Nanobody design against cell division protein ZapA from Aquaspirillaceae

Target sequence: MSQVHIEVSLLGRRFAVGCPQEEQESLVAAVALLEQRMLTVRDVGRVVEVDKIAIIAALNLTHDYLKLMREYEADTSGLEIEQIQRKIEAMNETIDQAMLEQNRLF

Starting nanobody, numbered sequentially along the chain: EVQLVESGGGVVQPGGSLRLSCAASGSTVENKLLAWYRQAPGKQRELVALISLSGTPTSADSVKGRFTISRVNAKDTVYLQMNSLRPEDTALYYCYMADVRRNSFRNYWGQGTLVTVSS

Predicted starting complex, target first:
Amino acid sequence: MSQVHIEVSLLGRRFAVGCPQEEQESLVAAVALLEQRMLTVRDVGRVVEVDKIAIIAALNLTHDYLKLMREYEADTSGLEIEQIQRKIEAMNETIDQAMLEQNRLF
Amino acid sequence: EVQLVESGGGVVQPGGSLRLSCAASGSTVENKLLAWYRQAPGKQRELVALISLSGTPTSADSVKGRFTISRVNAKDTVYLQMNSLRPEDTALYYCYMADVRRNSFRNYWGQGTLVTVSS
């Protein structure tokens, strides 16, 4: 769709970023999250160099992303699928037994 | 619990000025990302101006030099000064705040205030 350019700022450095118009709100939110992480690295980690601040913030976000991916995989893991599979198998056995008994008696 | 309430909209002639206000309750505006968006009838909502977490203001090219975003932390209020208004600035203007903390991200929208620029 239409592309727009918005100006954002990270630690006082301005960037023009192109994005589809419908993605402006998510981009603004992403900038806020990234800047919060960069401010934490600078203020809590006492890192001064902007390049290092940006790299550390990106590593921290990547680490958090990987942690979230592992939690997502555990949440949609084989445990839930195994429980569903066992339930299906139990239903199939019940159906098979009912069909077998019906045929024997009738 | 957190609310943003816009005010200051109205009808103004081309070339006129308005100042929009956005009062935050249940939260402060300090150390937040703050923005104004607008939506004209039949169009997508668009960013007008923002203040970064570190306090750097920026504005869209379409309003650069005419609109200025600011905040007053003691009042927990965000402003949009709109000068040299044009008919194409007619829209519903929304206040936006992103509250980004170590382990949480929350965003809030106001209800909007209408600005009509007409002769």
């Amino acid at each position: 769709m239409s592309q727009v350019h918005i100006e954002v700022s990270l630690l006082g450095r301005r960037f023009a970023v192109g994005c589809p118009q419908e993605e402006q709100e998510s981009l603004v939110a992403a900038v806020a999250l990234l800047e919060q992480r960069m401010l934490t690295v600078r203020d809590v980690g006492r890192v001064v160099e902007v390049d290092k601040i940006a790299i550390i913030a990106a590593l921290n976000l990547t680490h958090d992303y990987l942690k979230l991916m592992r939690e997502y995989e555990a949440d949609t893991s084989g445990l839930e699928i195994e429980q569903i599979q066992r339930k299906i198998e139990a239903m199939n056995e019940t159906i098979d037994q009912a069909m077998l008994e019906q045929n024997r008696l009738f | 619990e957190v609310q943003l309430v816009e005010s200051g909209g109205g009808v103004v002639q081309p070339g006129g000025s308005l100042r929009l206000s956005c009062a935050a309750s249940g939260s402060t505006v300090e150390n937040k990302l703050l923005a104004w968006y607008r939506q004209a009838p039949g169009k997508q909502r668009e960013l007008v101006a923002l203040i970064s977490l570190s306090g750097t203001p920026t504005s869209a090219d379409s309003v650069k030099g005419r609109f200025t975003i600011s905040r007053v932390n003691a009042k927990d209020t965000v402003y949009l000064q709109m000068n040299s208004l044009r008919p194409e600035d007619t829209a519903l203007y929304y206040c936006y705040m992103a509250d980004v903390r170590r382990n949480s991200f929350r965003n809030y929208w106001g209800q909007g205030t209408l600005v009509t620029v007409s002769s």

All structures and outcomes here were computed, and none was measured in an experiment.

Step 1. With S54K, T56E, P57G and R101Y, the design ranked far worse than the start. In CDR2, S54 had hydrogen-bonded to target E35, T56 had rested against target S9, and the P57 backbone had bonded to target R14. R101 in CDR3 had only grazed target Q36. The variant could not be placed reliably, so no single swap could be blamed.

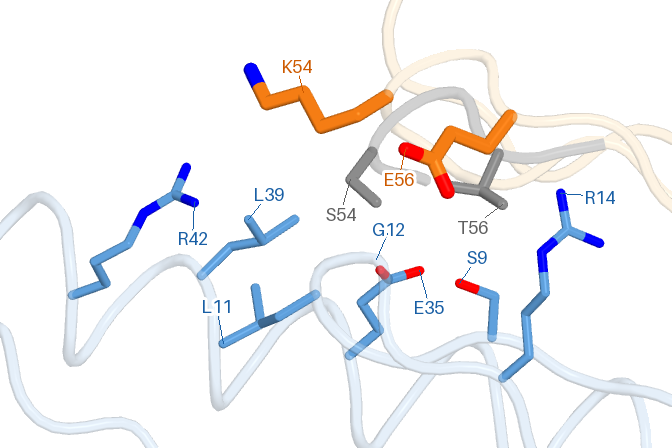
S54K and T56E laid onto the earlier pose near target S9, R14 and E35, with old side chains gray, new ones orange and target residues blue. Each close-up shows one of several predicted models, with close polar atoms joined by dashes; the text counts only contacts that most of the models share.

Step 2. R102D left the ranking essentially unchanged, and the starting design stayed. This CDR3 arginine had brushed target Q36 and R37, while the aspartate made no lasting contact. In this version of the loop, its charge seemed to matter little.

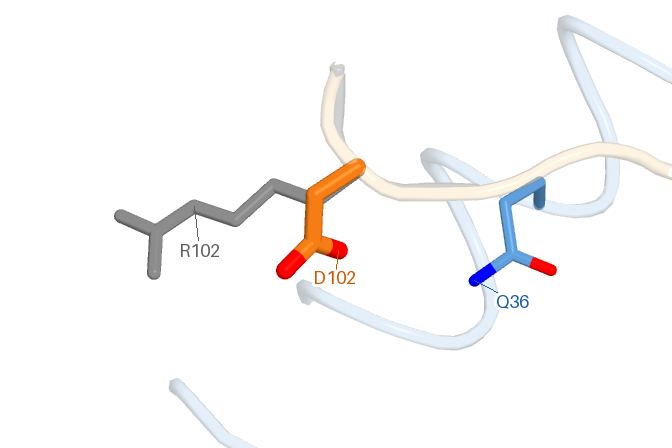
R102D beside target Q36.

Step 3. S52G and P57V, both in CDR2, made the modelled interaction weaker. Glycine lost serine's faint contact with target S9 but still grazed E35. Valine preserved the backbone hydrogen bond to target R14, and binder T56 now touched that arginine too. Adding glycine and removing proline may have loosened the loop, though the contacts showed little loss.

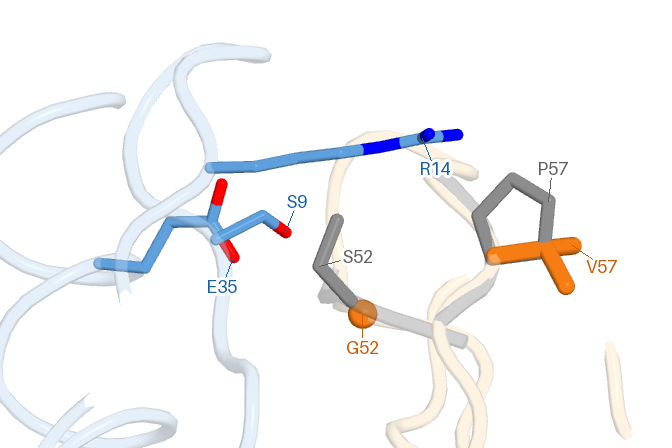
P57V and S52G with target S9, R14 and E35.

Step 4. The F105A variant was predicted to bind more weakly. The CDR3 phenylalanine had lain against A29 on the target helix, and alanine no longer held a contact. Binder S52 settled against target S9, but without compensating. Covering a residue as small as A29 probably required a large side chain from the binder.

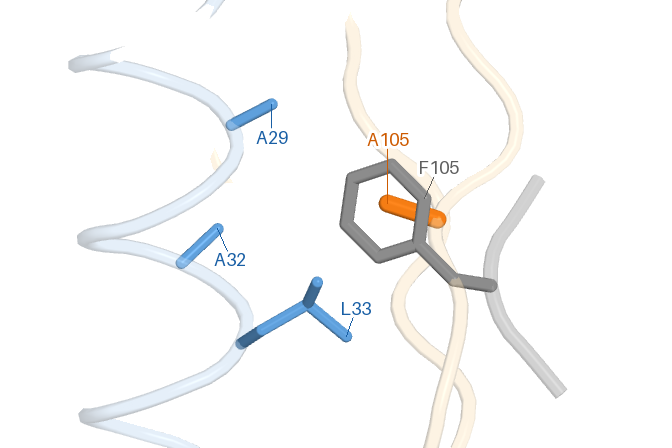
F105A facing target A29, A32 and L33.

Step 5. L53Y in CDR2 ranked worse. Like leucine, tyrosine made a backbone hydrogen bond to target E35 and lay against E35, Q36 and L39. Binder L33 and Y96 even gained contacts with target V31 and V28, respectively, so the contacts did not explain the decline.

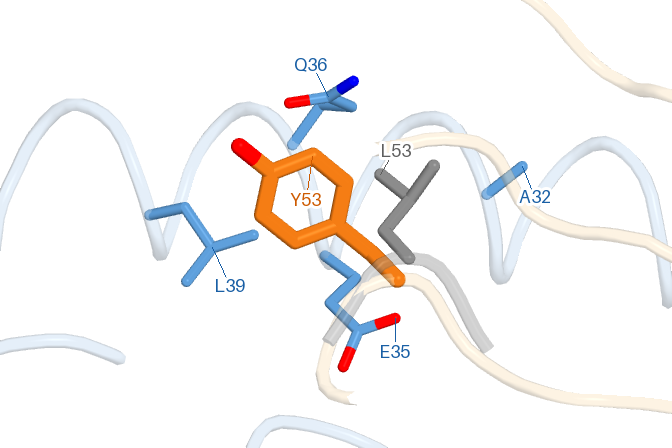
L53Y with target A32, E35, Q36 and L39.

Step 6. L33D in CDR1 and L50Q in CDR2 together made the modelled interaction far weaker. Binder L33 had covered target V28 and A32, and L50 had lightly touched target E7 and V28. No dependable pose emerged. Placing polar groups over this nonpolar patch was a plausible cause, but the swaps were not tested separately.

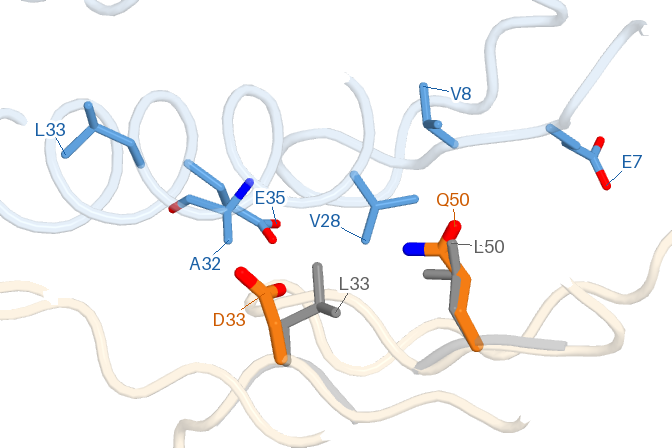
L33D and L50Q laid onto the earlier pose near target E7, V28 and A32.

Step 7. N31G made no appreciable difference to the ranking. Neither asparagine nor glycine at this CDR1 position held a contact with the target, consistent with a site outside the interface. The start remained the best design so far.

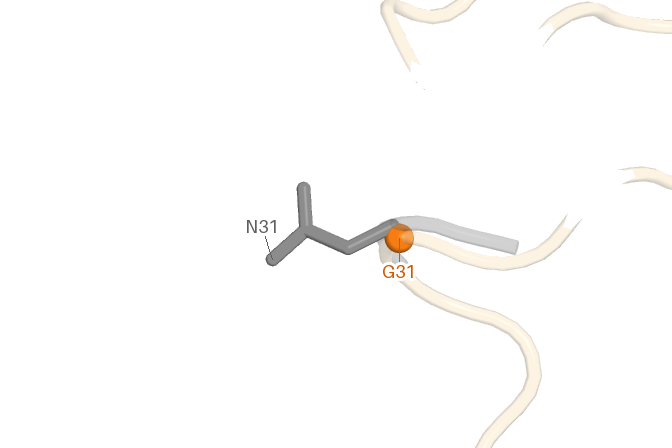
N31G, with no target residue close enough to draw.

Step 8. Combining T56V in CDR2 with R101T, N103D and F105Y in CDR3 made the modelled interaction stronger, and all four were carried forward. V56 kept the contact with target S9, and T101 grazed target L33 as well as Q36. Where N103 had been unengaged, D103 formed a salt bridge with target R37, although it also sat near the like-charged D64. Y105 extended from target A29 onto L33.

Binder R102 now lay against target R37 and bonded to it through the backbone, despite their shared charge, while binder L53 lost touch with target L39. Closer engagement of CDR3 with the helix may have driven the gain, but no swap could be credited alone.

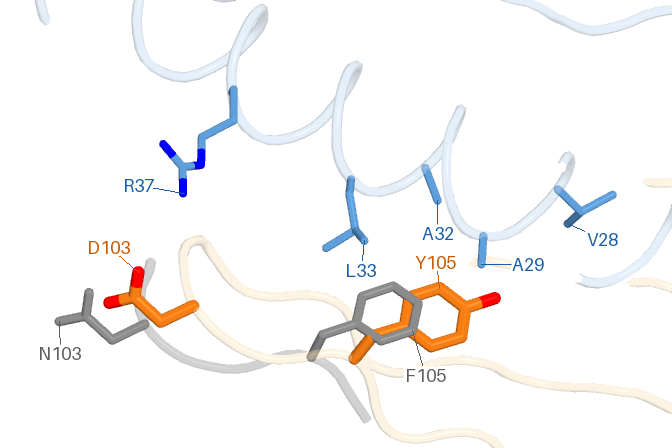
F105Y and N103D with target A29, L33 and R37.

Step 9. S52T ranked worse than the step 8 design. Serine had only skimmed target S9 and E35, whereas threonine hydrogen-bonded to the S9 backbone and to E35. Binder L47, L53 and A-side neighbours aside, the main loss was in CDR3, where R102 came away from target R37. That loss may have outweighed the new CDR2 bonds.

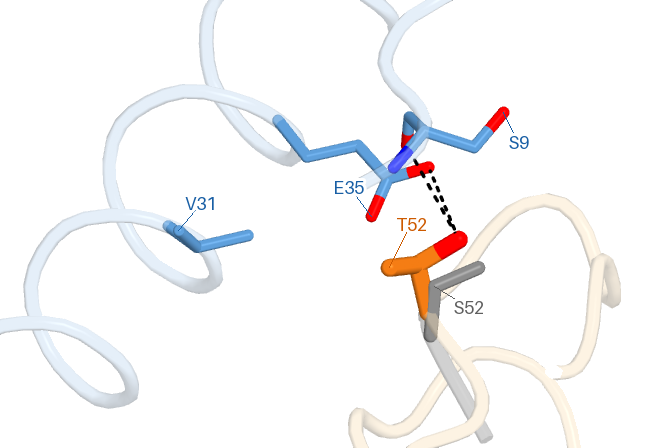
S52T with target S9, V31 and E35.

Step 10. S52L with Y105L was predicted to bind about as tightly as the best design so far, and neither was kept. L52 made fuller contact than serine, against target V31 and E35, while L105 covered target A29 and L33 as tyrosine had. Binder P57 lost its bond to target R14. An aromatic ring at 105 appeared dispensable, though opposing effects could have cancelled.

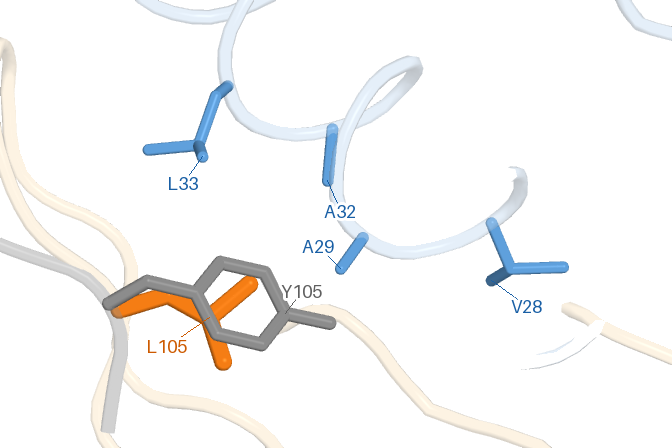
Y105L with target V28, A29, A32 and L33.

Step 11. P57G weakened the modelled interaction. The backbone hydrogen bond to target R14 survived, but binder D103 lost its salt bridge to target R37 and moved away from D64. Proline may have helped by stiffening CDR2, which would also fit the decline with valine in step 3.

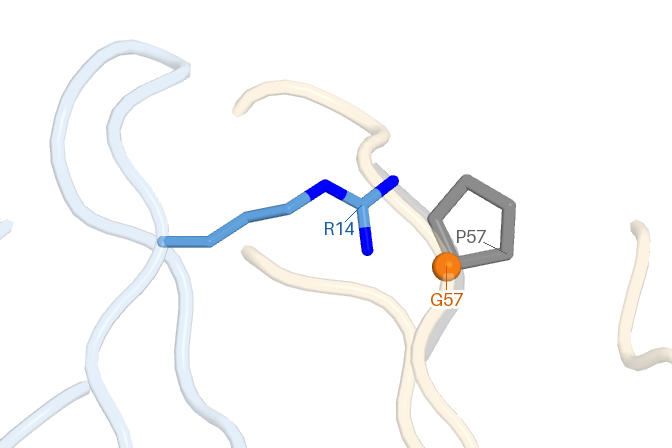
P57G beside target R14.

Step 12. A variant carrying L53Y, S54G and T58Y in CDR2 and S104N in CDR3 ranked far worse. L53 had contacted target A32, E35 and Q36, and S54 had bonded to E35. T58 had lain against target E7 and bonded to its backbone, while S104 had grazed target L33. The new pose was too uncertain to interpret. L53Y had already been unfavorable alone, but its share here was unknown.

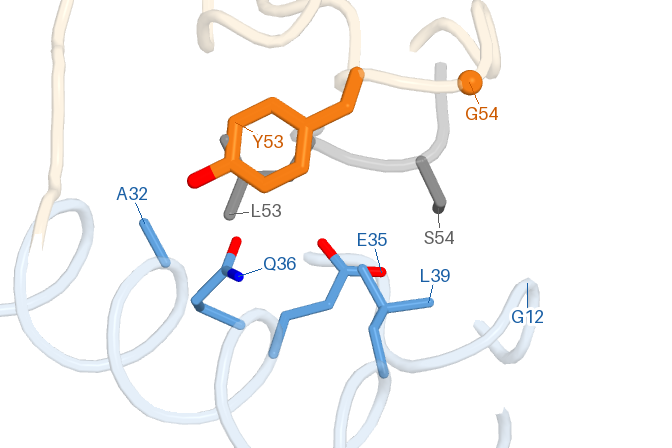
L53Y and S54G laid onto the earlier pose near target E35, Q36 and L39.

Step 13. R102D, now made on the step 8 design, was predicted to bind more tightly and was kept. Aspartate retained the backbone bond and side-chain contact with target R37, removed the like-charge pairing, and added contact and a hydrogen bond with target T40. Binder D103 lost both its salt bridge to R37 and its proximity to target D64. The swap had been neutral in step 2, so its value probably depended on the step 8 changes bringing this position against R37.

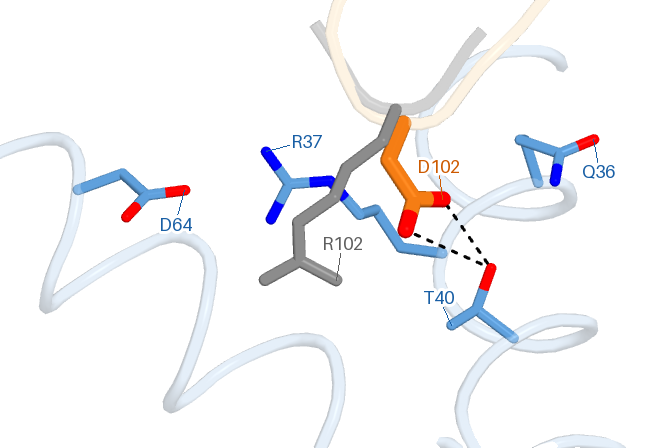
R102D with target Q36, R37, T40 and D64.

Step 14. With S52N and S54A, the modelled interaction grew stronger again, and both were carried forward. Where serine had made only light contact, N52 hydrogen-bonded to the target's S9 backbone and to E35, linking strand and helix. A54 gave up the hydroxyl but bonded to E35 through its backbone. Binder L47 gained contact with target Q24, and D103 returned to target R37 and D64. Binder L33 and L53 left target A32, and P57 lost its bond to R14.

Threonine at 52 had made similar bonds and fared worse, so those bonds alone did not explain the gain. Preserving the CDR3 contacts may have mattered, and the two swaps could not be separated.

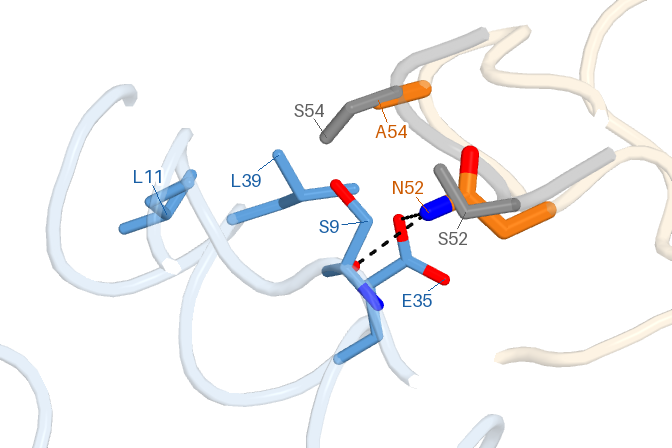
S52N and S54A with target S9, L11, E35 and L39.

Step 15. L53I ranked worse than the step 14 design. Isoleucine kept leucine's contacts with target E35 and Q36 and added L39, but binder D102 and D103 both lost their hold on target R37. Branching near the backbone may have shifted the nanobody at the expense of CDR3. As with tyrosine, a different shape suited this site less well than leucine.

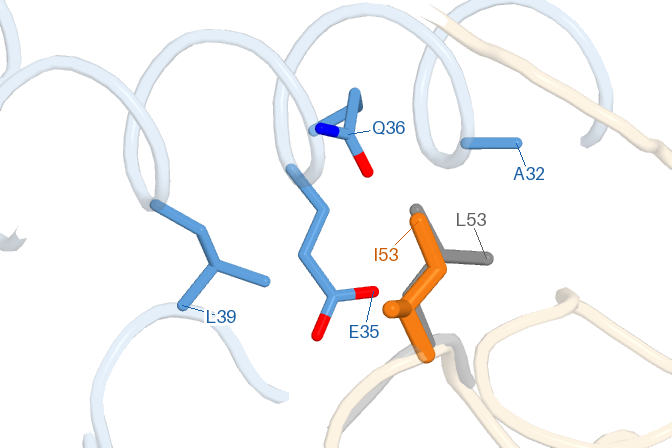
L53I with target A32, E35, Q36 and L39.

Step 16. V100L and Y105W, both in CDR3, gave weaker predicted binding. L100 still covered target A32 and L33, but traded valine's packing against Q36 for a backbone hydrogen bond. W105 kept target A29 and exchanged L33 for A32. Binder L33 and L50 gained contacts, yet D102 lost those with target R37 and its bond to T40. The extra bulk may have displaced the loop.

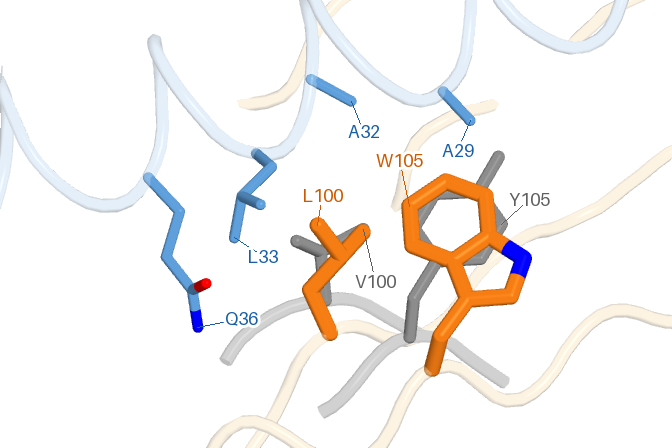
V100L and Y105W with target A29, A32, L33 and Q36.

The best design overall came from step 14. It carried S52N, S54A, T56V, R101T, R102D, N103D and F105Y, and ranked far better than the start, with a confidently predicted interface.

Final nanobody: EVQLVESGGGVVQPGGSLRLSCAASGSTVENKLLAWYRQAPGKQRELVALINLAGVPTSADSVKGRFTISRVNAKDTVYLQMNSLRPEDTALYYCYMADVTDDSYRNYWGQGTLVTVSS

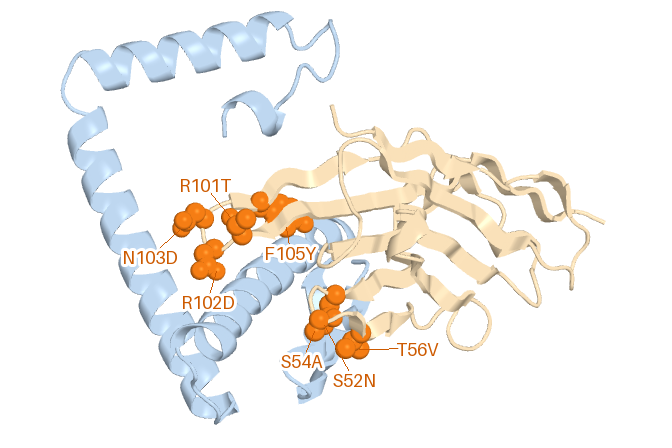
The final complex, with the target pale blue, the binder pale orange and side chains that differ from the start as orange spheres.

The predictions favored a binder that followed the target helix from Q21 to T40 while holding the strand at E7 and S9. In CDR3, they favored valine at 100 against target A32, L33 and Q36, and a substantial side chain such as tyrosine at 105 over A29 and L33. Aspartates at 102 and 103 suited target R37 and T40 in the remodelled loop. In CDR2, the preferred combination was N52 bridging target S9 and E35, leucine at 53, alanine at 54, valine at 56, proline at 57, and T58 against E7.

The framework contributed too, although its contacts were never varied. Binder Y37, R45 and W109 met target E25, Q44 met Q21, L47 met Q24, and K64 paired with E7.

The predictions disfavored alanine at binder position 105, enlarging 100 and 105 together, tyrosine or isoleucine at 53, threonine at 52, glycine at 57, and making 33 and 50 polar together. Extra contacts elsewhere repeatedly failed to help when CDR3 lost its grip on target R37.